# Fitting a minibinder to the helices of a FlgN family protein

This site on a FlgN family protein from Caldalkalibacillus posed a problem of mixed chemistry: a binder had to cover a long stretch of aliphatic and aromatic side chains while accommodating the charged and amide groups among them.

Target sequence: METHRELLQRLYAETCRIREQLARVHEDMNRNDPAVVEQLQAAVEARGHTIAKLQNLQQEGSLAWTGEEKELLARLREWEPELNERLRSLYTAFARQLQKLNQGKQAAHKYQQPYAAIYTDGTYIDKRK

Starting minibinder, 83 residues: DEEEEKEEIKKEIKEKRKELEKLMEEIDKQFEEVMEKIKERGKKSGNEEAIEELKKLMFIFKAAFIVLLFLYEDAEMIASLFS

A model of the two together, with the target as the first chain:
């Protein structure tokens, strides 16, 4: 049976790992090793399990954070927008490359036109929030 | 009050997830269109290599999109732990 402190420490370590792995993903789709992206996906899925366990403890009323633990949570909270923005930037770059491929240009050299401007400038995914 | 607010957040995450999944379906269609265009080029040398490269790109794009979905949901869940 894992304590909430052990789960938080795991969450922190998993998040650091995701940050490192996400940094290795290139905006040029052709430069990415599929294994790097697969490992990132697995790391995010594993972290999801840790988050779920913490949420279960919260629902049971078992969570009471110490000052030190609140500092870890605050750091995690600051990092999450950074992870999301980086991945959204990667997704936008990938979408542009796919659009150039779809327009009949060669795969390696073609992305000169933006992926449909309304939804590739980040507006559609972020939406009107 | 707090329980009601958590249910609203869960509903928003579910709706956002469904919207993102529809976007992935459109991306799948674009990949299929590119694949068909390469096959329509016919006997050109390198078509099989281009197809394999496109499959690699499809995998990378789909995996990145799945990570985006998870990170979006995770950010909301982590924020809820703070309070």
């Amino acid at each position: 049976m894992e304590t909430h402190r052990e789960l938080l420490q795991r969450l922190y370590a998993e998040t650091c790992r995701i940050r490192e792995q996400l940094a290795r993903v290139h905006e040029d789709m052709n430069r990415n090793d599929p294994a790097v992206v697969e490992q990132l996906q697995a790391a995010v899925e594993a972290r999801g399990h840790t988050i779920a366990k913490l949420q279960n403890l919260q629902q049971e009323g078992s969570l009471a954070w110490t000052g030190e633990e609140k500092e870890l949570l605050a750091r995690l909270r600051e990092w999450e927008p950074e992870l999301n923005e980086r991945l959204r930037s990667l997704y936008t770059a990938f979408a542009r490359q796919l659009q150039k491929l779809n327009q009949g240009k060669q795969a390696a050299h073609k992305y000169q036109q933006p992926y449909a401007a309304i939804y590739t400038d980040g507006t559609y995914i972020d939406k009107r929030k | 009050d707090e329980e009601e607010e958590k249910e609203e957040i869960k509903k928003e995450i579910k709706e956002k997830r469904k919207e993102l999944e529809k976007l992935m379906e459109e991306i799948d269609k674009q990949f299929e269109e590119v694949m068909e265009k390469i096959k329509e080029r016919g006997k050109k040398s390198g078509n099989e290599e281009a197809i394999e490269e496109l499959k690699k790109l499809m995998f990378i794009f789909k995996a990145a999109f799945i990570v985006l979905l998870f990170l979006y949901e995770d950010a909301e869940m982590i924020a809820s732990l703070f309070s």

The binder's second helix initially made most of the contacts, while its first helix met the target around Leu98 and Asn102. All structures and binding effects here were computed, and only experiments could confirm them.

## Trial 1

The binder received asparagine in place of Leu57, leucine in place of both Tyr72 and Ile78, and lysine in place of Ser80. It scored level with the starting design, which remained the current lead. In a shifted pose, Asn57 gained a hydrogen bond to target Asn30 and Leu78 kept the isoleucine's partners, but bonds to target Asn84 and Gln55 disappeared. Gains and losses may have balanced.

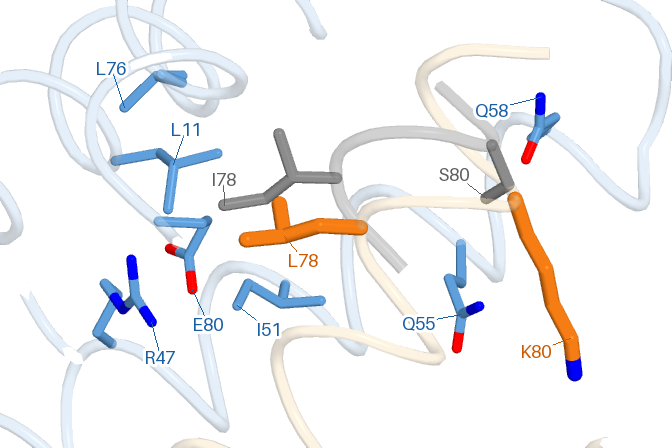
Leucine in place of Ile78 and lysine in place of Ser80 near target Ile51, Gln58 and Glu80, with old side chains gray, new ones orange and target residues blue. In every panel, a dashed line is a polar contact in that particular model; the text follows the consensus of the predictions, so the two can differ.

## Trial 2

Threonine in place of Met77 left the prediction essentially unchanged. Both side chains rested against target Ile51 and Gln55, suggesting that methionine's length was unnecessary there.

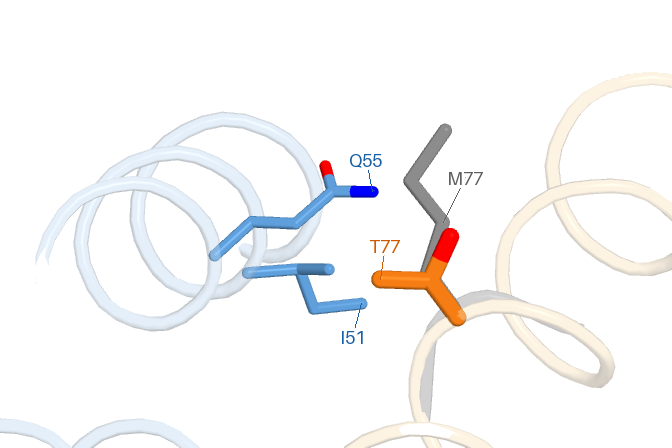
Threonine in place of Met77 beside target Ile51 and Gln55.

## Trial 3

This trial combined arginine in place of Leu57, histidine in place of Phe61, leucine in place of Val67 and glutamate in place of Phe82. It came out about even with the current lead. Glu82 formed a salt bridge with target Arg77, while Arg57 and His61 met target Leu98 instead of Met29. The binder had adopted a different pose, so the tie said little about tolerance in the original one.

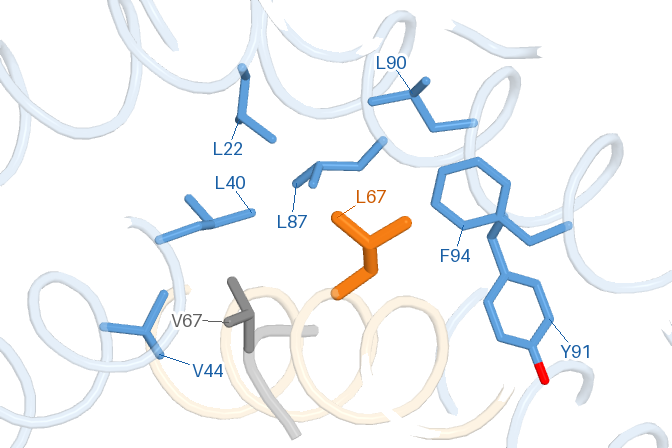
Leucine in place of Val67 near target Leu87, Leu90, Tyr91 and Phe94.

## Trial 4

With aspartate in place of Glu53, phenylalanine in place of Ile66, serine in place of Ala75 and isoleucine in place of Phe82, the binder scored much as before. The Ser75 hydroxyl bonded to target Glu80 and Asn84. That perhaps offset thinner packing, since Phe66 only grazed target Gln41 and Ile82 no longer reached target Ala74.

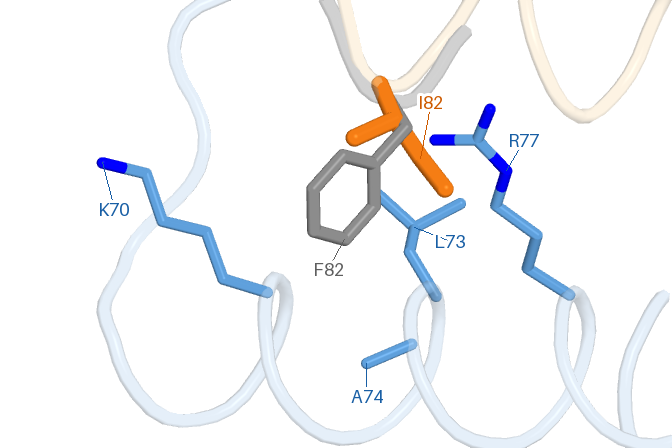
Isoleucine in place of Phe82 near target Leu73, Ala74 and Arg77.

## Trial 5

Phenylalanine in place of Ile66, serine in place of Phe70, glutamate in place of Ser80 and methionine in place of Leu81 made a poorer predicted binder. The pose shifted, and packing against target Gln41 and a hydrogen bond to target Gln55 were lost. Ser70 largely uncovered target Val44 and Glu45, where the ring had lain, a plausible contributor to the decline.

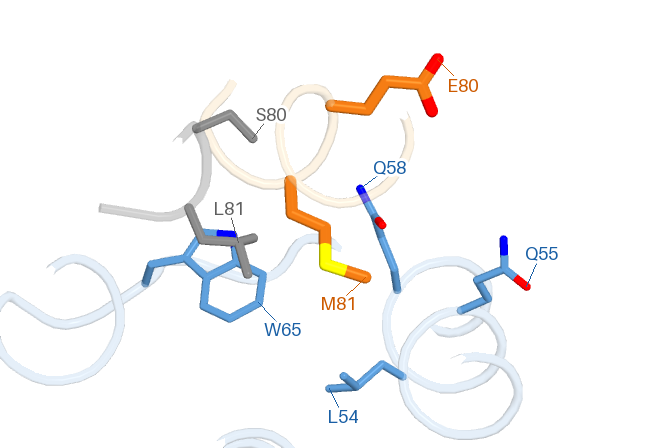
Methionine in place of Leu81 and glutamate in place of Ser80 near target Leu54, Gln58 and Trp65, with the old binder overlaid on the new pose.

## Trial 6

Tyrosine in place of Ile60 scored below the current lead. Isoleucine had nestled among target Asn32, Pro34, Val37 and Phe94. Tyrosine reached target Met29 and hydrogen-bonded to the Asn32 backbone, but lost Phe94 as the binder moved. The ring was probably too bulky for the original seating.

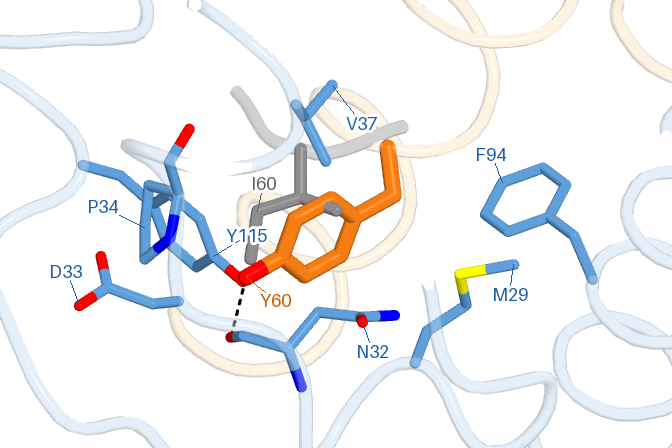
Tyrosine in place of Ile60 among target Met29, Asn32, Pro34, Val37 and Phe94.

## Trial 7

The mutations were leucine in place of Phe31, lysine in place of Glu33, leucine in place of Lys37 and alanine in place of Ile66. The design came out behind in the prediction. Hydrogen bonds from Glu33 and Lys37 to target Asn102 vanished, Leu31 scarcely reached target Leu98, and Ala66 fell short of target Gln41. The pose shifted, possibly because both helices had lost support.

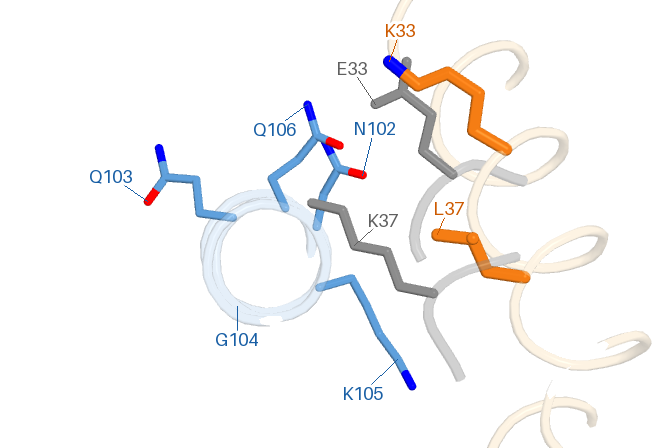
Leucine in place of Lys37 and lysine in place of Glu33 near target Asn102 and Gln103.

## Trial 8

Tyrosine in place of each of Lys16, Arg41 and Ala63, plus leucine in place of Val67, made the design less likely to bind, by the model. Tyr16 engaged target Arg88, Tyr63 covered target Val37 and Gln41, and Tyr41 found no partner. Leu67 traded target Leu87 for Val44. Added bulk may have caused the accompanying shift in pose, outweighing the new contacts.

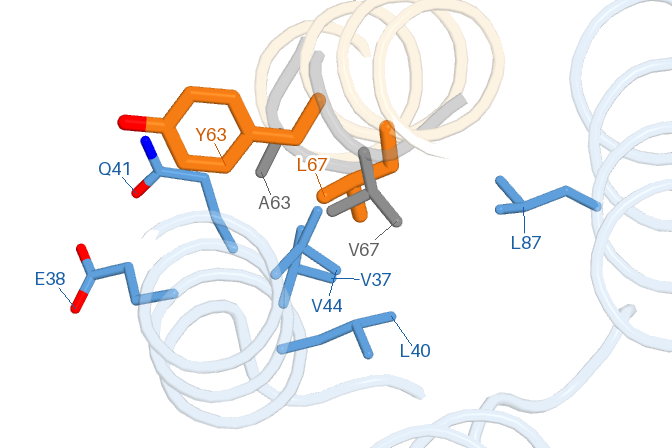
Leucine in place of Val67 and tyrosine in place of Ala63 near target Val37, Gln41, Val44 and Leu87.

## Trial 9

Threonine in place of Ile60, methionine in place of Leu71, glutamine in place of Leu81 and arginine in place of Phe82 produced a near tie with the current lead. In a shifted pose, Thr60 covered less of the target and Arg82 gave up the ring's packing. The flexible Met71 reached target Ile18, Leu22 and Leu87, which may have compensated.

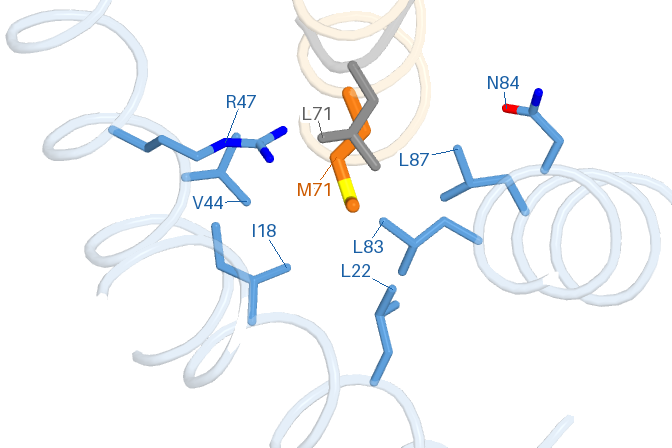
Methionine in place of Leu71 among target Ile18, Leu22, Val44 and Leu87.

## Trial 10

Asparagine in place of Glu53 gave a better predicted binder, which became the current lead. The mutation removed a negative charge at the interface's edge, but both side chains merely brushed target Asn30, so the contacts did not explain the gain.

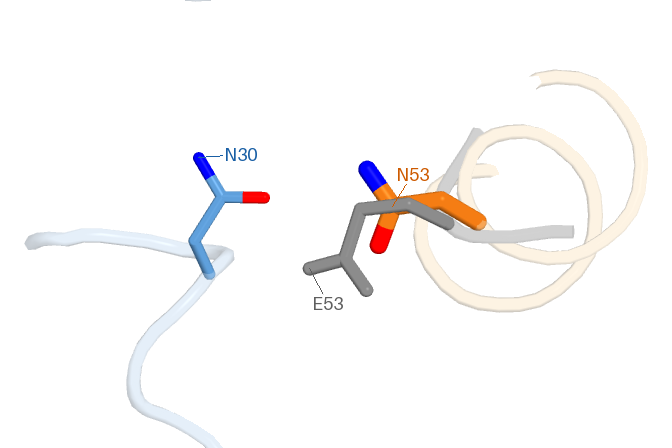
Asparagine in place of Glu53 beside target Asn30.

## Trial 11

The binder took isoleucine in place of both Leu57 and Ala63, lysine in place of Leu68 and asparagine in place of Phe70. It scored far below the current lead. Ile57 lost target Asn30, while Ile63 added packing. Lys68 lay against target Leu87 and Tyr91, and Asn70 against target Val44. Putting a charge and an amide on these nonpolar surfaces probably cost favorable interactions with water, though neither mutation was tested alone.

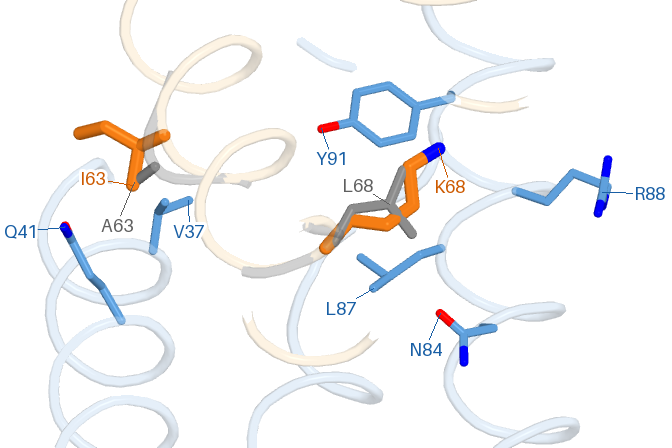
Lysine in place of Leu68 and isoleucine in place of Ala63 near target Val37, Gln41, Leu87 and Tyr91.

## Trial 12

Methionine in place of both Phe31 and Leu71, leucine in place of Tyr72 and isoleucine in place of Leu81 put the design behind in the prediction. Met31 retained target Leu98, and Met71 broadened its contacts. However, Leu72 had no hydroxyl to keep tyrosine's hydrogen bond to target Arg88. That loss may have mattered here, although the same mutation had been tolerated in trial 1.

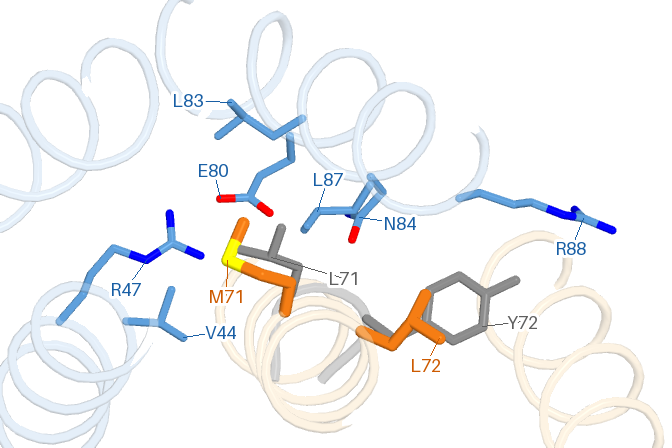
Methionine in place of Leu71 and leucine in place of Tyr72 near target Val44, Asn84, Leu87 and Arg88.

## Trial 13

With tyrosine in place of Phe59, the model judged the design less likely to bind. Phenylalanine had lain against target Pro34 and Glu38, whereas tyrosine only skimmed Glu38. The added hydroxyl gained no hydrogen bond to the target and may have drawn the ring toward water.

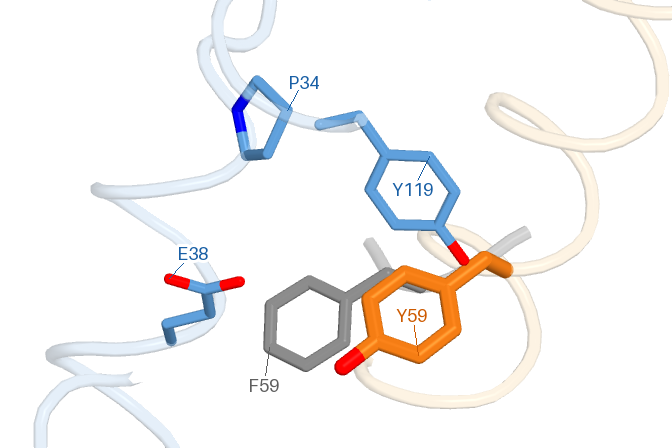
Tyrosine in place of Phe59 near target Pro34 and Glu38.

## Trial 14

This trial introduced phenylalanine in place of Ala64, lysine in place of Ala75, asparagine in place of Ser80 and tryptophan in place of Phe82. The result was a poorer predicted binder. Phe64 kept target Phe94 and added Leu90, but Lys75 loosened from target Glu80, the pose shifted, and the first helix lost hydrogen bonds to target Asn102. A large central ring might have wedged the helices apart.

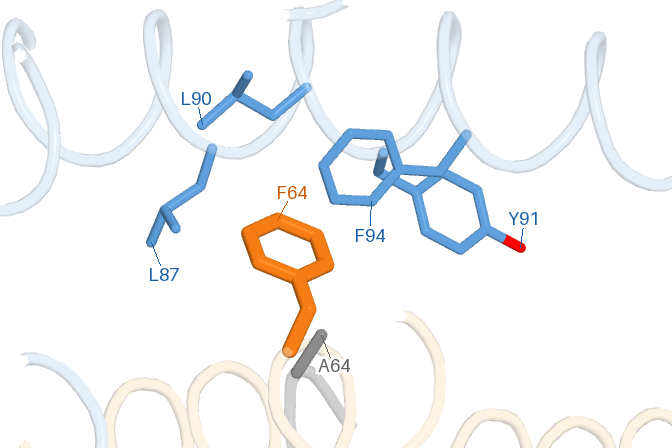
Phenylalanine in place of Ala64 among target Leu87, Leu90, Tyr91 and Phe94.

## Trial 15

Arginine in place of Val34, leucine in place of Phe61, lysine in place of Met77 and isoleucine in place of Leu81 scored above the current lead, and all were carried forward. Leu61 released target Met29 but kept Tyr91, Phe94, Ala95 and Leu98. Lys77 retained methionine's partners, Ile81 traded target Leu73 for Gln55, and Arg34 lost target Leu101.

The first helix also gave up contacts with target Leu98, while binder Leu20 and Leu23 settled onto target Tyr91 and Ala95. The smaller residue at 61 may have allowed this repacking, but its contribution was not isolated.

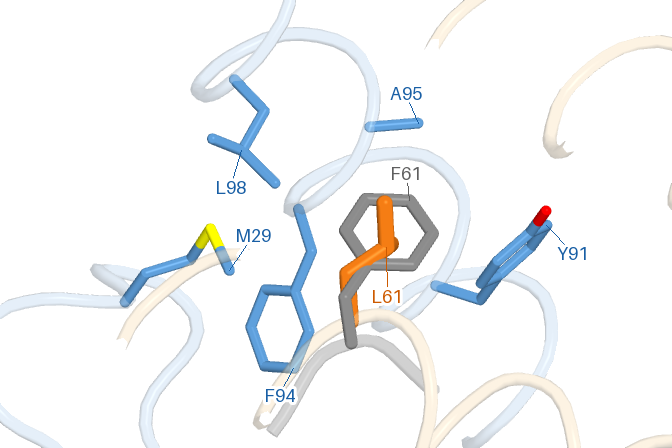
Leucine in place of Phe61 among target Met29, Tyr91, Phe94, Ala95 and Leu98.

## Trial 16

Given phenylalanine in place of Met24, isoleucine in place of Gln30, threonine in place of Leu54 and serine in place of Asp74, the binder came out far behind in the prediction. Ser74 reduced a salt bridge with target Arg47 to a hydrogen bond and lost target Ile51. As the pose shifted, the first helix shed contacts with target Tyr91, Ala95, Gln99 and Asn102. Weakening two separate regions probably accounted for the large drop.

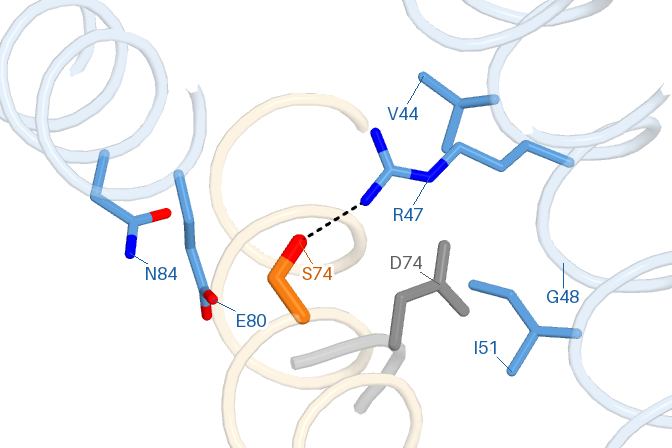
Serine in place of Asp74 near target Arg47 and Ile51.

## Trial 17

The mutations were glutamine in place of Met24, valine in place of Ala63, isoleucine in place of Ala64 and leucine in place of Ile78. This design was more likely to bind, by the model, and became the current lead.

Where Ala64 had touched only target Phe94, isoleucine also reached Val37, Leu87 and Tyr91. Val63 added target Gln41, the Gln24 side chain hydrogen-bonded to target Tyr91, and Leu78 kept the same partners. Binder Glu19 also gained a salt bridge with target Arg88. The branched side chains plausibly filled space left by the alanines, although no single mutation could be credited.

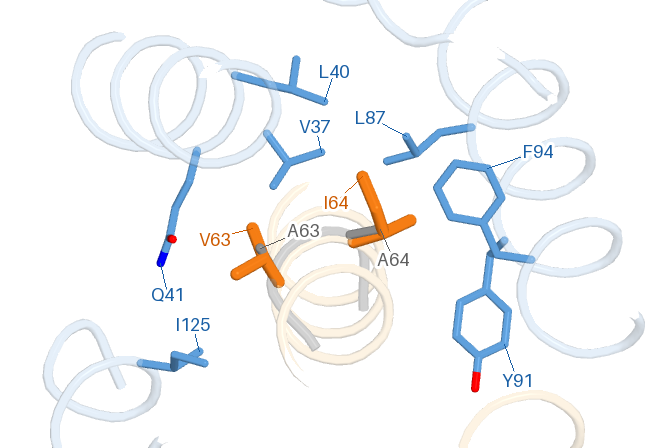
Isoleucine in place of Ala64 and valine in place of Ala63 among target Val37, Gln41, Leu87, Tyr91 and Phe94.

## Trial 18

Arginine in place of Lys16, leucine in place of Ile27, glutamate in place of Ala50 and isoleucine in place of Asn53 scored on a par with the current lead and were not kept. Leu27 preserved packing against target Ala95 and Gln99, while Glu50 and Ile53 reached target Ala108. Arg16 sat near target Arg88, where repulsion between like charges may have canceled any benefit.

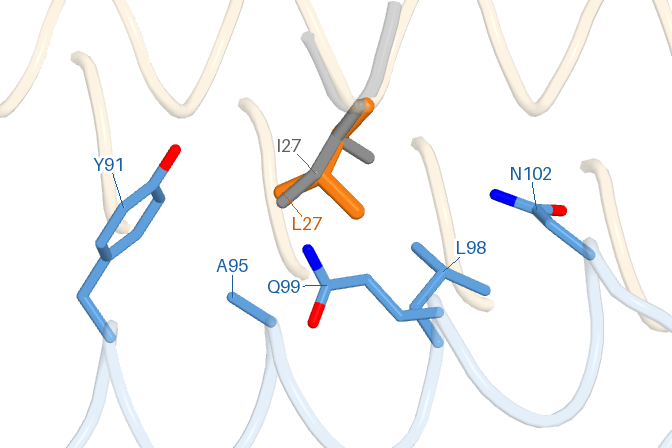
Leucine in place of Ile27 near target Ala95 and Gln99.

## The resulting design

The design from trial 17 was the best overall and a far better predicted binder than the start, with a confidently modelled interface. It combined the mutations from trials 10, 15 and 17.

Final sequence: DEEEEKEEIKKEIKEKRKELEKLQEEIDKQFEERMEKIKERGKKSGNEEAIENLKKLMFILKVIFIVLLFLYEDAEKLASIFS

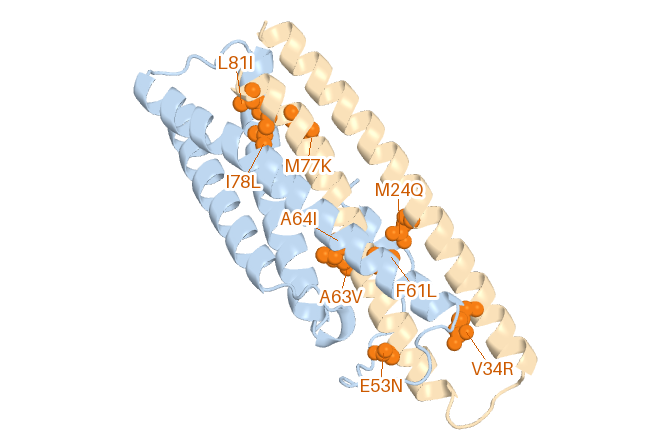
The final complex, with the target pale blue, the binder pale orange and side chains that differ from the start as orange spheres.

## What the predictions favored

The predictions favored a nonpolar core of medium-sized side chains. Binder Ile60, Leu61, Val63, Ile64, Val67, Leu68 and Leu71 covered target Val37, Val44, Leu87, Tyr91 and Phe94. Phenylalanines at binder positions 59 and 70 flanked this core, and Leu78, Ile81 and Phe82 extended the packing toward target Ile51, Leu54 and Leu73. On the first helix, aliphatic residues at 20, 23 and 27 added a second strip around target Tyr91 and Ala95.

Polar groups fitted where they had partners: binder Asp74 and Glu19 opposite target Arg47 and Arg88, and binder Gln24 and Tyr72 hydrogen-bonding to target Tyr91 and Arg88. Asparagine was preferred to glutamate at binder position 53, for reasons that remained unclear.

The clearest things to avoid were tyrosines at binder positions 59 and 60, each tested alone. Combined mutations argued more tentatively against aromatic rings at 24, 63 or 64, a charge at 68, small polar residues at 70, and removal of the acid at 74. Extra contacts alone did not ensure better predicted binding, especially when the binder shifted and lost others.